# Antibody Fv variants against a glutaredoxin domain

The target is a glutaredoxin domain-containing protein from Saccharomycetaceae.

Target sequence: MVSQETINHVKDLINEKDVFVASKSYCPYSKAALNTLFTELNVPTSKALVLQVNQLPEGSDIQDALLELTGQRTVPNIYIKGKHIGGNDDLQILKQSGKLEKLLEGILE

Starting Fv, numbered sequentially along each chain: VH: EVQLVESGGGLVQPGGSLRLSCAASEFTLSYYFMSWVRQAPGKGLEWVSVIEDDGSTEYADSVKGRFTISRDSSKNTLYLQMNSLRAEDTAVYYCARHTGSLAFAYWGQGTLVTVSS VL: DIQMTQPPSPLFASVGDRVTITCRASQSIQNYLAWYQQKPGKAPKLLIYKASILHSGVPSRFSGSGSETEFTLTISSLQPDDFATYYCQQYKGEISTFGQGTKVEIK

Co-folded model of the target and the binder:
Amino acid sequence: MVSQETINHVKDLINEKDVFVASKSYCPYSKAALNTLFTELNVPTSKALVLQVNQLPEGSDIQDALLELTGQRTVPNIYIKGKHIGGNDDLQILKQSGKLEKLLEGILE
Amino acid sequence: EVQLVESGGGLVQPGGSLRLSCAASEFTLSYYFMSWVRQAPGKGLEWVSVIEDDGSTEYADSVKGRFTISRDSSKNTLYLQMNSLRAEDTAVYYCARHTGSLAFAYWGQGTLVTVSS
Amino acid sequence: DIQMTQPPSPLFASVGDRVTITCRASQSIQNYLAWYQQKPGKAPKLLIYKASILHSGVPSRFSGSGSETEFTLTISSLQPDDFATYYCQQYKGEISTFGQGTKVEIK
């Protein structure tokens, strides 16, 4: 199904920046997560890699690799500092508890 | 408020066909993963099929080749075409919307399908 | 196929009891597990997802734990409204499966 080469490539993408989000441009959950990260909390775009997988030829391969790595088929699929956060529900829970801002320490500078 | 309303259930003979509908309101159905889940009388829940936001589909082995999940975005409606029906397909059929983490937070009321001679 | 096994029903309990319901997966599902409550004639209601995260609006007496292959749902102090059937569901990968259910009945 998904190749080990593709899995290794996606691992590299996840670790390229402090924040990684696989997203789809029409997805309400993706939009909410991106708004929380980039509008509400002001994560610099220079410290994030956001892939709109519905707009990339390799988008389905990226999702297949993320499914293998995480067990999560859906977008948004979020990593912060190389750790899998999950989807928008997981992100909002971290935000509500105050843990998300702590996790983002050092990124906003 | 998110609502899911199933219809199209009824009595059908073995080998027959039925098409179930699930009308969605207050959200755009094609932006979400949508599933059918069934429950035989007095029995547990059984996942039947999913259609993903990109149109990809999967089926439980027990229905593969006989059932087809589909949707009509213009009508905001999910469908389950059931062919070659068997007695063991007798169940209440629920339409469900996945959460962002793929659990089922939103369910319809269900529609009863009875397969009997 | 990943099979989900719950203990035989029913489980008898009294109001105020601490109730635990177990669920075992035939292979690792990490933490991609949900718990549902269902009452007769009603659709299931989501309680817990990601093994331990309470769904919005669910009373705090419900909690979930476990990972990989063994999971538990705990009701810390059973209330009259909690007599129902409880299902676990794995959602690792594309194909989902449910346990057969555990009915909690009044002792």

All structures and outcomes here reflect a computed prediction of the interface, not a laboratory measurement.

## CDR-H3 and the CDR1 tyrosines

The first mutant carries VH G100D, in CDR-H3, where the glycine backbone hydrogen-bonds to target T74. Its predicted grip on the target is tighter than before, and it becomes the working design. The aspartate packs against target Y29, N88 and D89 and hydrogen-bonds to the backbone of N88 and D89. These two residues begin a helix, where exposed amide groups suit a carboxylate, which probably outweighs the nearby negative charge of D89. The gain comes despite losses elsewhere: VH E52 gives up its salt bridge to target R73, VL E94 its packing on R73, and VH D53 its packing on target K24.

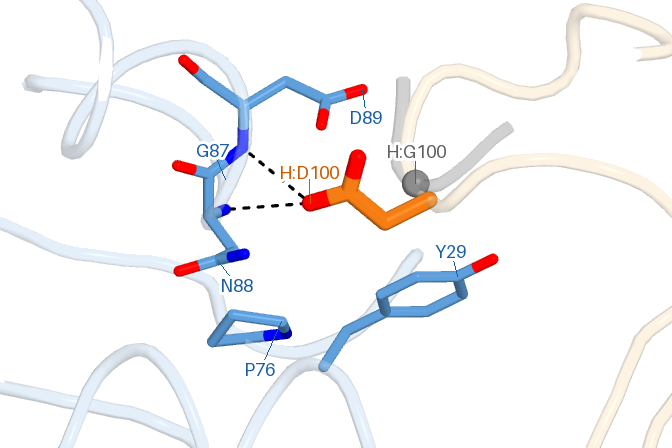
VH G100D beside target Y29, G87, N88 and D89, with the old side chain gray, the new one orange and target residues blue. The close-ups each come from a single predicted structure, whose polar contacts are dashed; the discussion ignores those that don't recur across predictions.

VL Y32F removes the hydroxyl from a CDR-L1 tyrosine that only grazes target G71. The mutant is predicted to bind about as well as the working design, which stays unchanged. The phenylalanine packs against G71, but this contact seems to count for little.

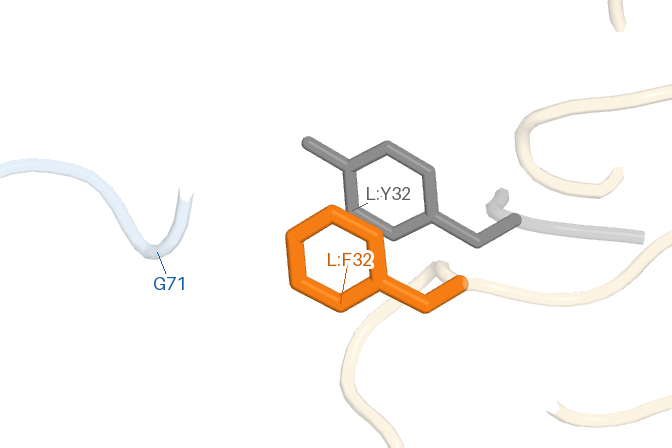
VL Y32F next to target G71.

VH Y32W enlarges a CDR-H1 residue that rests on target P28 and Y29. Predicted affinity falls far below that of the working design. No reliable pose emerges, so the new contacts are unknown; the larger indole may not fit where the tyrosine does.

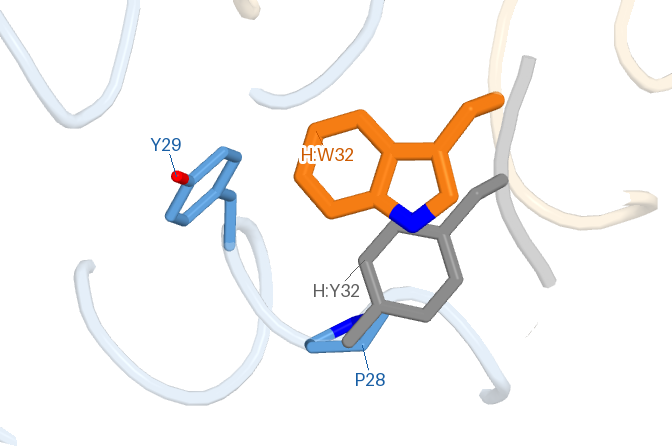
VH Y32W with target P28 and Y29.

VH D100M replaces the aspartate that lies against target Y29 and bonds to the backbone of N88 and D89. The swap hurts predicted binding severely, and the complex cannot be modelled with confidence. Methionine offers packing but no carboxylate, suggesting that this site needs the hydrogen bonds.

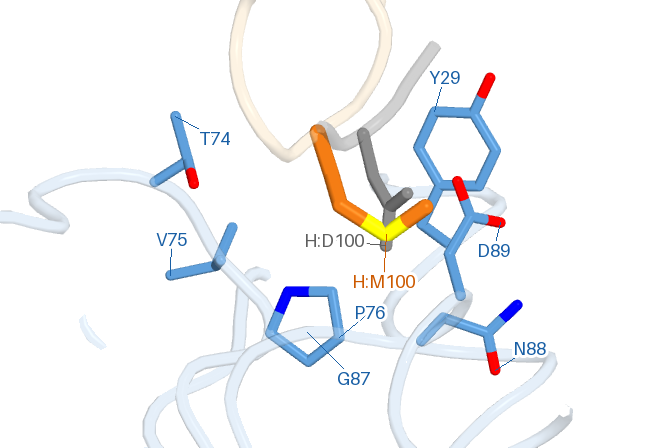
VH D100M among target Y29, P76, G87, N88 and D89.

## The target's Y26–P28 patch and G71 loop

VH Y31M alters a CDR-H1 tyrosine that packs on target Y26 and P28. The mutant's modelled grip is looser than before, and the tyrosine stays. Methionine keeps the P28 contact but loses Y26, perhaps because a slender, flexible chain covers this patch poorly.

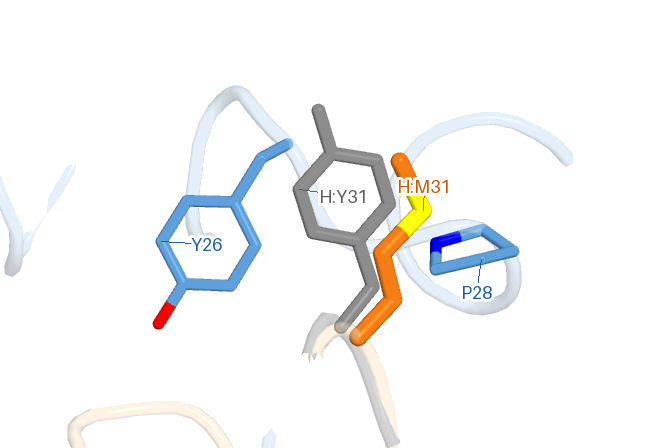
VH Y31M facing target Y26 and P28.

The next mutant combines VH Y31F, on the same Y26–P28 patch, with VH D100E, at the aspartate bonded to the backbone of target N88 and D89. It is predicted to be a better binder than the working design, and both swaps are carried forward. VH F31 still packs on Y26 and P28, so the hydroxyl appears dispensable. VH E100 keeps the backbone hydrogen bonds and the packing on Y29 and N88, and now lies against G87 in place of D89, although the D89 charge remains close. VL Y32 also gains a hydrogen bond to the backbone of target G71. The longer acid may reach the helix more comfortably, but neither swap can be credited alone.

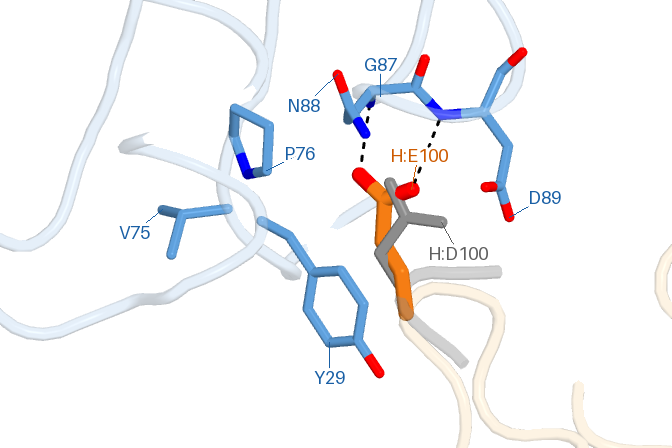
VH D100E with target Y29, G87, N88 and D89.

VL Y32F is tried again, now that the tyrosine both packs on target G71 and bonds to its backbone. Computed affinity stands about level with that of the working design, and the swap is not kept. The phenylalanine loses the hydrogen bond and only brushes G71, which suggests that the bond adds little.

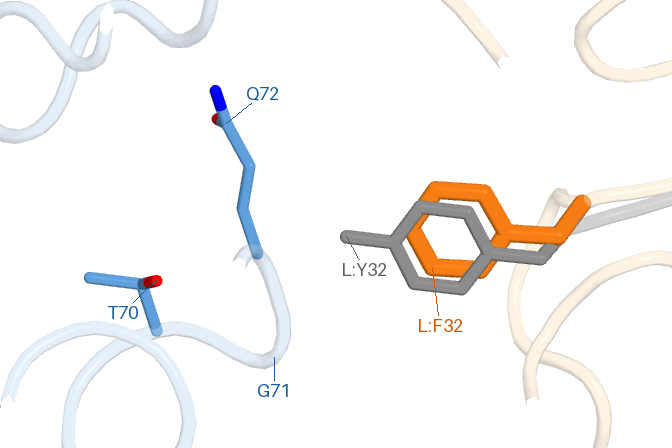
VL Y32F beside target T70, G71 and Q72.

VL Y32L removes the aromatic ring from that same G71 contact. The swap neither helps nor hurts predicted binding appreciably and is set aside. Leucine makes no lasting contact with the target, so this edge of the interface probably bears little load.

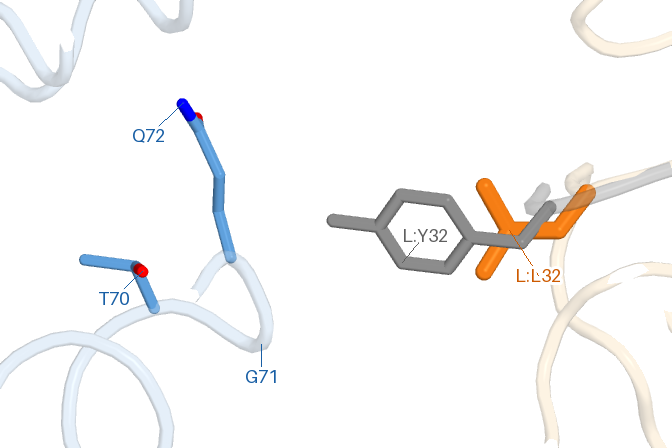
VL Y32L near target T70, G71 and Q72.

## Charged positions in VH

VH D54E lengthens a CDR-H2 acid that is only just in reach of target Y26. The predicted grip is no tighter or looser than before, and the aspartate stays. The glutamate packs on target K24 and forms a salt bridge with it. That pairing may add little because VH D53 already offers K24 a countercharge.

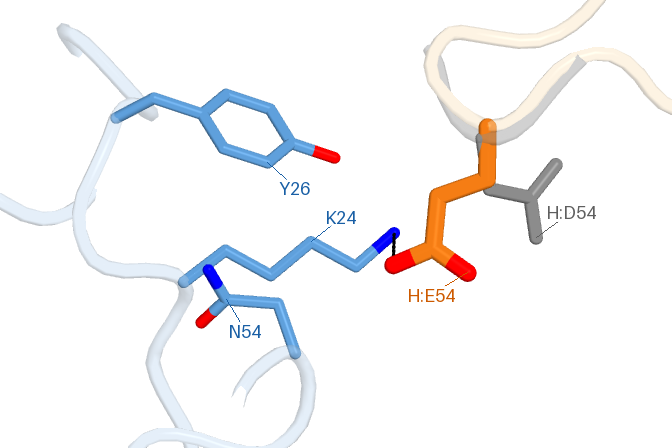
VH D54E with target K24, Y26 and N54.

VH R97Y changes an arginine at the base of CDR-H3 that makes only glancing contact with target Y29. The mutant is expected to be a far worse binder than the working design. The tyrosine hydrogen-bonds to Y29, but the binding pose shifts. The arginine may support the shape of the loop, a role that its sparse target contact would not reveal.

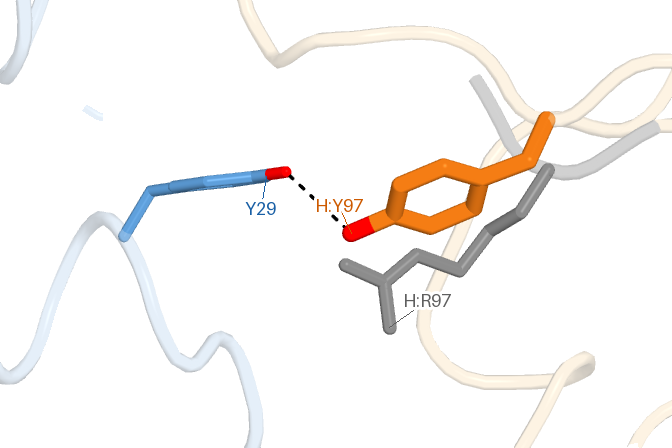
VH R97Y beside target Y29.

VH E100F puts an aromatic ring in place of the glutamate that packs on target Y29, G87 and N88 and bonds to the N88 and D89 backbone. Modelled affinity drops far below that of the working design, and no dependable pose is found. Like methionine, phenylalanine cannot accept those hydrogen bonds, and relief from the like charge of D89 apparently does not compensate.

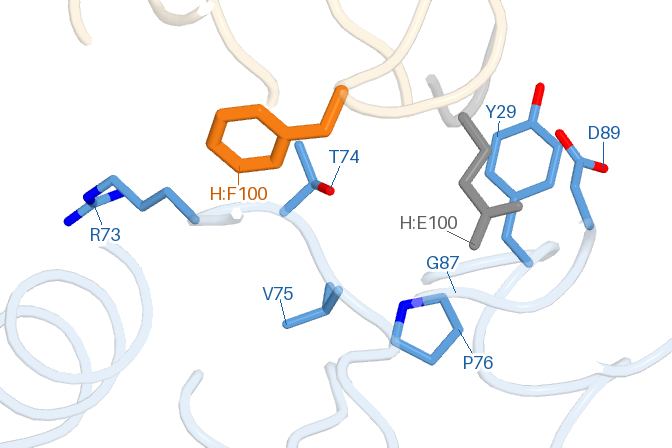
VH E100F, laid onto the earlier design's pose, with target Y29, P76, G87 and D89.

VH F31D and VH E100D come together, changing the ring on target Y26 and P28 and shortening the acid at the N88–D89 backbone. The pair hurts predicted binding badly. VH D31 touches P28 but loses Y26. VH D100 keeps the helix hydrogen bonds, packs on Y29, G87, N88 and D89, and bonds through its own backbone to target T74. Since aspartate at 100 serves well in an earlier design, the likelier cause is a short, charged residue on the largely nonpolar Y26–P28 patch, though this mutant does not separate the two swaps.

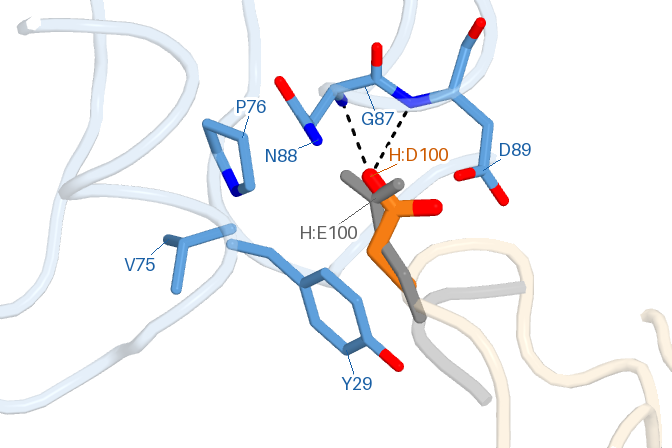
VH E100D among target Y29, G87, N88 and D89.

## CDR-H1 and the VL edge

VH F31L exchanges the ring on target Y26 and P28 for a branched aliphatic side chain. The computed grip is about the same as before, and phenylalanine is retained. Leucine packs on both residues, which methionine and aspartate fail to do. Nonpolar cover of the whole patch thus seems to matter more than aromaticity.

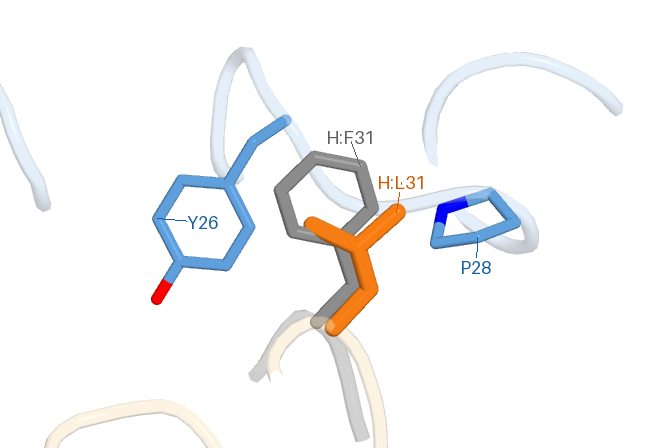
VH F31L against target Y26 and P28.

VL Y32D is paired with VL I53P. The tyrosine packs on and hydrogen-bonds to target G71, while the CDR-L2 isoleucine rests on target I93. The mutant is predicted to be about as good a binder as the working design, and neither swap is adopted. Neither new residue holds a consistent contact with the target, suggesting that both positions are peripheral.

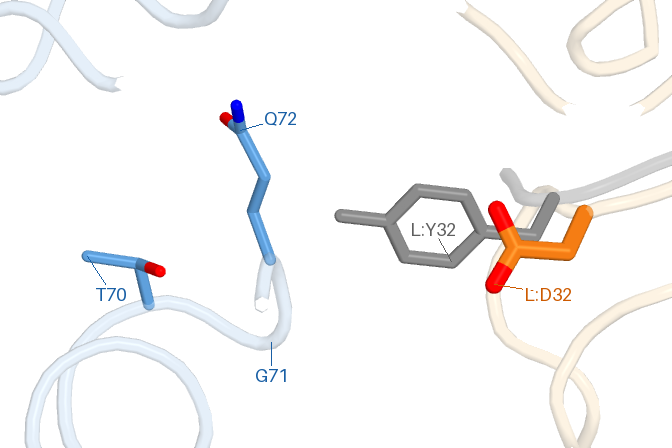
VL Y32D near target T70, G71 and Q72.

## The VH loops around target Y26 and Y29

VH T99N alters a CDR-H3 residue that only skims target Y29. Predicted affinity stands above that of the working design, and the swap is carried forward. The asparagine touches Y29 just as lightly, so its own contacts do not explain the gain. Elsewhere, the framework residue VL Y49 gains a hydrogen bond to target D89, possibly through a small adjustment in how the Fv sits.

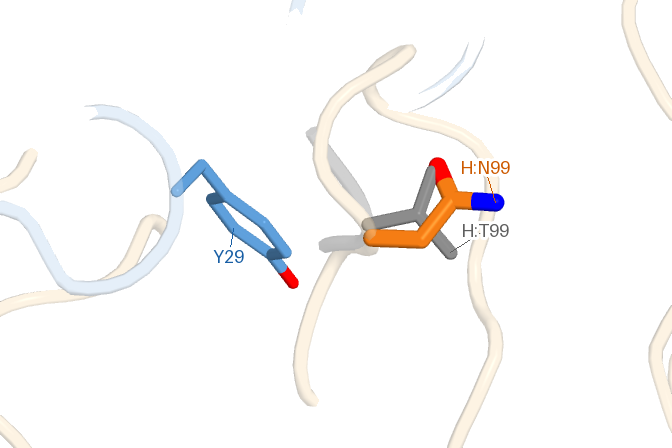
VH T99N next to target Y29.

VH E100W replaces the glutamate, which retains its contacts with target Y29, G87, N88 and D89 and now also makes a backbone hydrogen bond with Y29. The swap is very damaging to predicted binding, and the complex has no trustworthy pose. As with methionine and phenylalanine, the likely reason is a nonpolar group facing backbone amides that need an acceptor, here perhaps compounded by bulk.

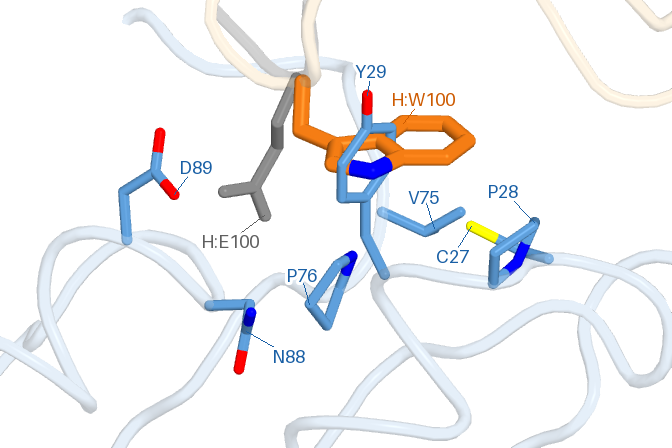
VH E100W, laid onto the earlier design's pose, with target P28, Y29, N88 and D89.

VH D53V changes a CDR-H2 aspartate that forms a salt bridge with target K24 and both packs on and hydrogen-bonds to target Y26. The predicted grip is far looser than before, with no convincing placement of the Fv. Valine can make neither polar interaction, which probably accounts for the loss.

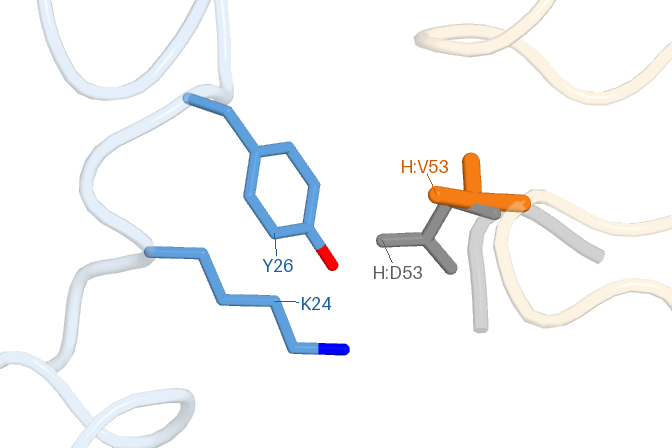
VH D53V with target K24 and Y26.

VH F31D is combined with VH L102F, changing the ring on target Y26 and P28 and the CDR-H3 leucine that packs on target T74. The mutant is predicted to bind far worse than the working design, and its pose is too uncertain to assign contacts. Both mutants containing F31D fare very poorly, which casts suspicion on that swap, but crowding by the new ring at 102 may also contribute.

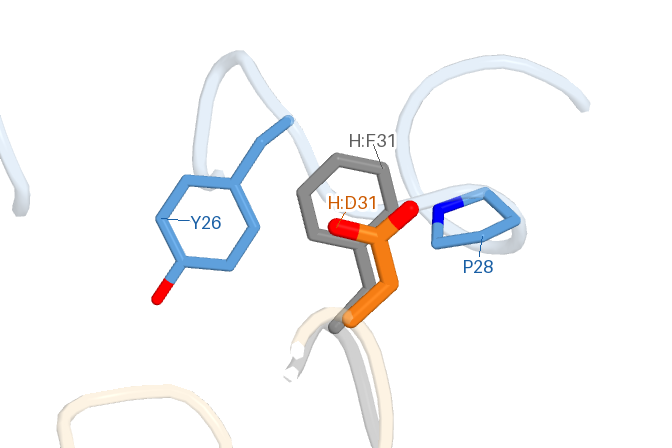
VH F31D facing target Y26 and P28.

## The resulting Fv

The best design carries VH Y31F, T99N and G100E relative to the start, with VL unchanged. It is predicted to bind far better than the starting Fv, and its interface is modelled with confidence.

Final sequence: VH: EVQLVESGGGLVQPGGSLRLSCAASEFTLSFYFMSWVRQAPGKGLEWVSVIEDDGSTEYADSVKGRFTISRDSSKNTLYLQMNSLRAEDTAVYYCARHNESLAFAYWGQGTLVTVSS VL: DIQMTQPPSPLFASVGDRVTITCRASQSIQNYLAWYQQKPGKAPKLLIYKASILHSGVPSRFSGSGSETEFTLTISSLQPDDFATYYCQQYKGEISTFGQGTKVEIK

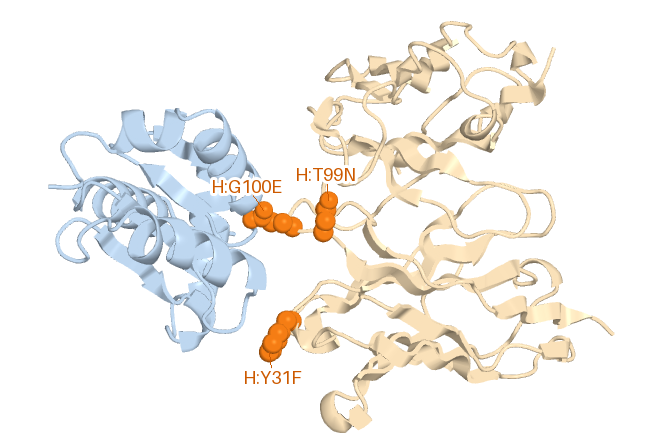
The whole final complex, with the target pale blue, the binder pale orange and side chains that differ from the start as orange spheres.

## What the predictions favor

The predictions favor an interface carried mainly by VH. Position 100 calls for an acid that hydrogen-bonds to the backbone of target N88 and D89, even with the D89 charge nearby; the best design uses glutamate. Aspartate is favored at VH 53, where it engages target K24 and Y26. VH 31 suits a side chain that covers both target Y26 and P28, such as phenylalanine, leucine or tyrosine, and VH 32 suits tyrosine against P28 and Y29. Arginine at VH 97 and asparagine at VH 99 are preferred over the alternatives tried, probably for indirect reasons.

VH L102 on target T74, VL Y49 on D89 and VL K50 in a salt bridge with D90 complete the modelled interface, though none is varied alone. VL 32 tolerates varied side chains, VL 53 appears permissive, and an extra salt bridge from VH 54 brings no predicted gain.

The swaps to avoid, by these predictions, are hydrophobic residues at VH 100, valine at VH 53, tryptophan at VH 32, tyrosine at VH 97, and methionine or probably aspartate at VH 31.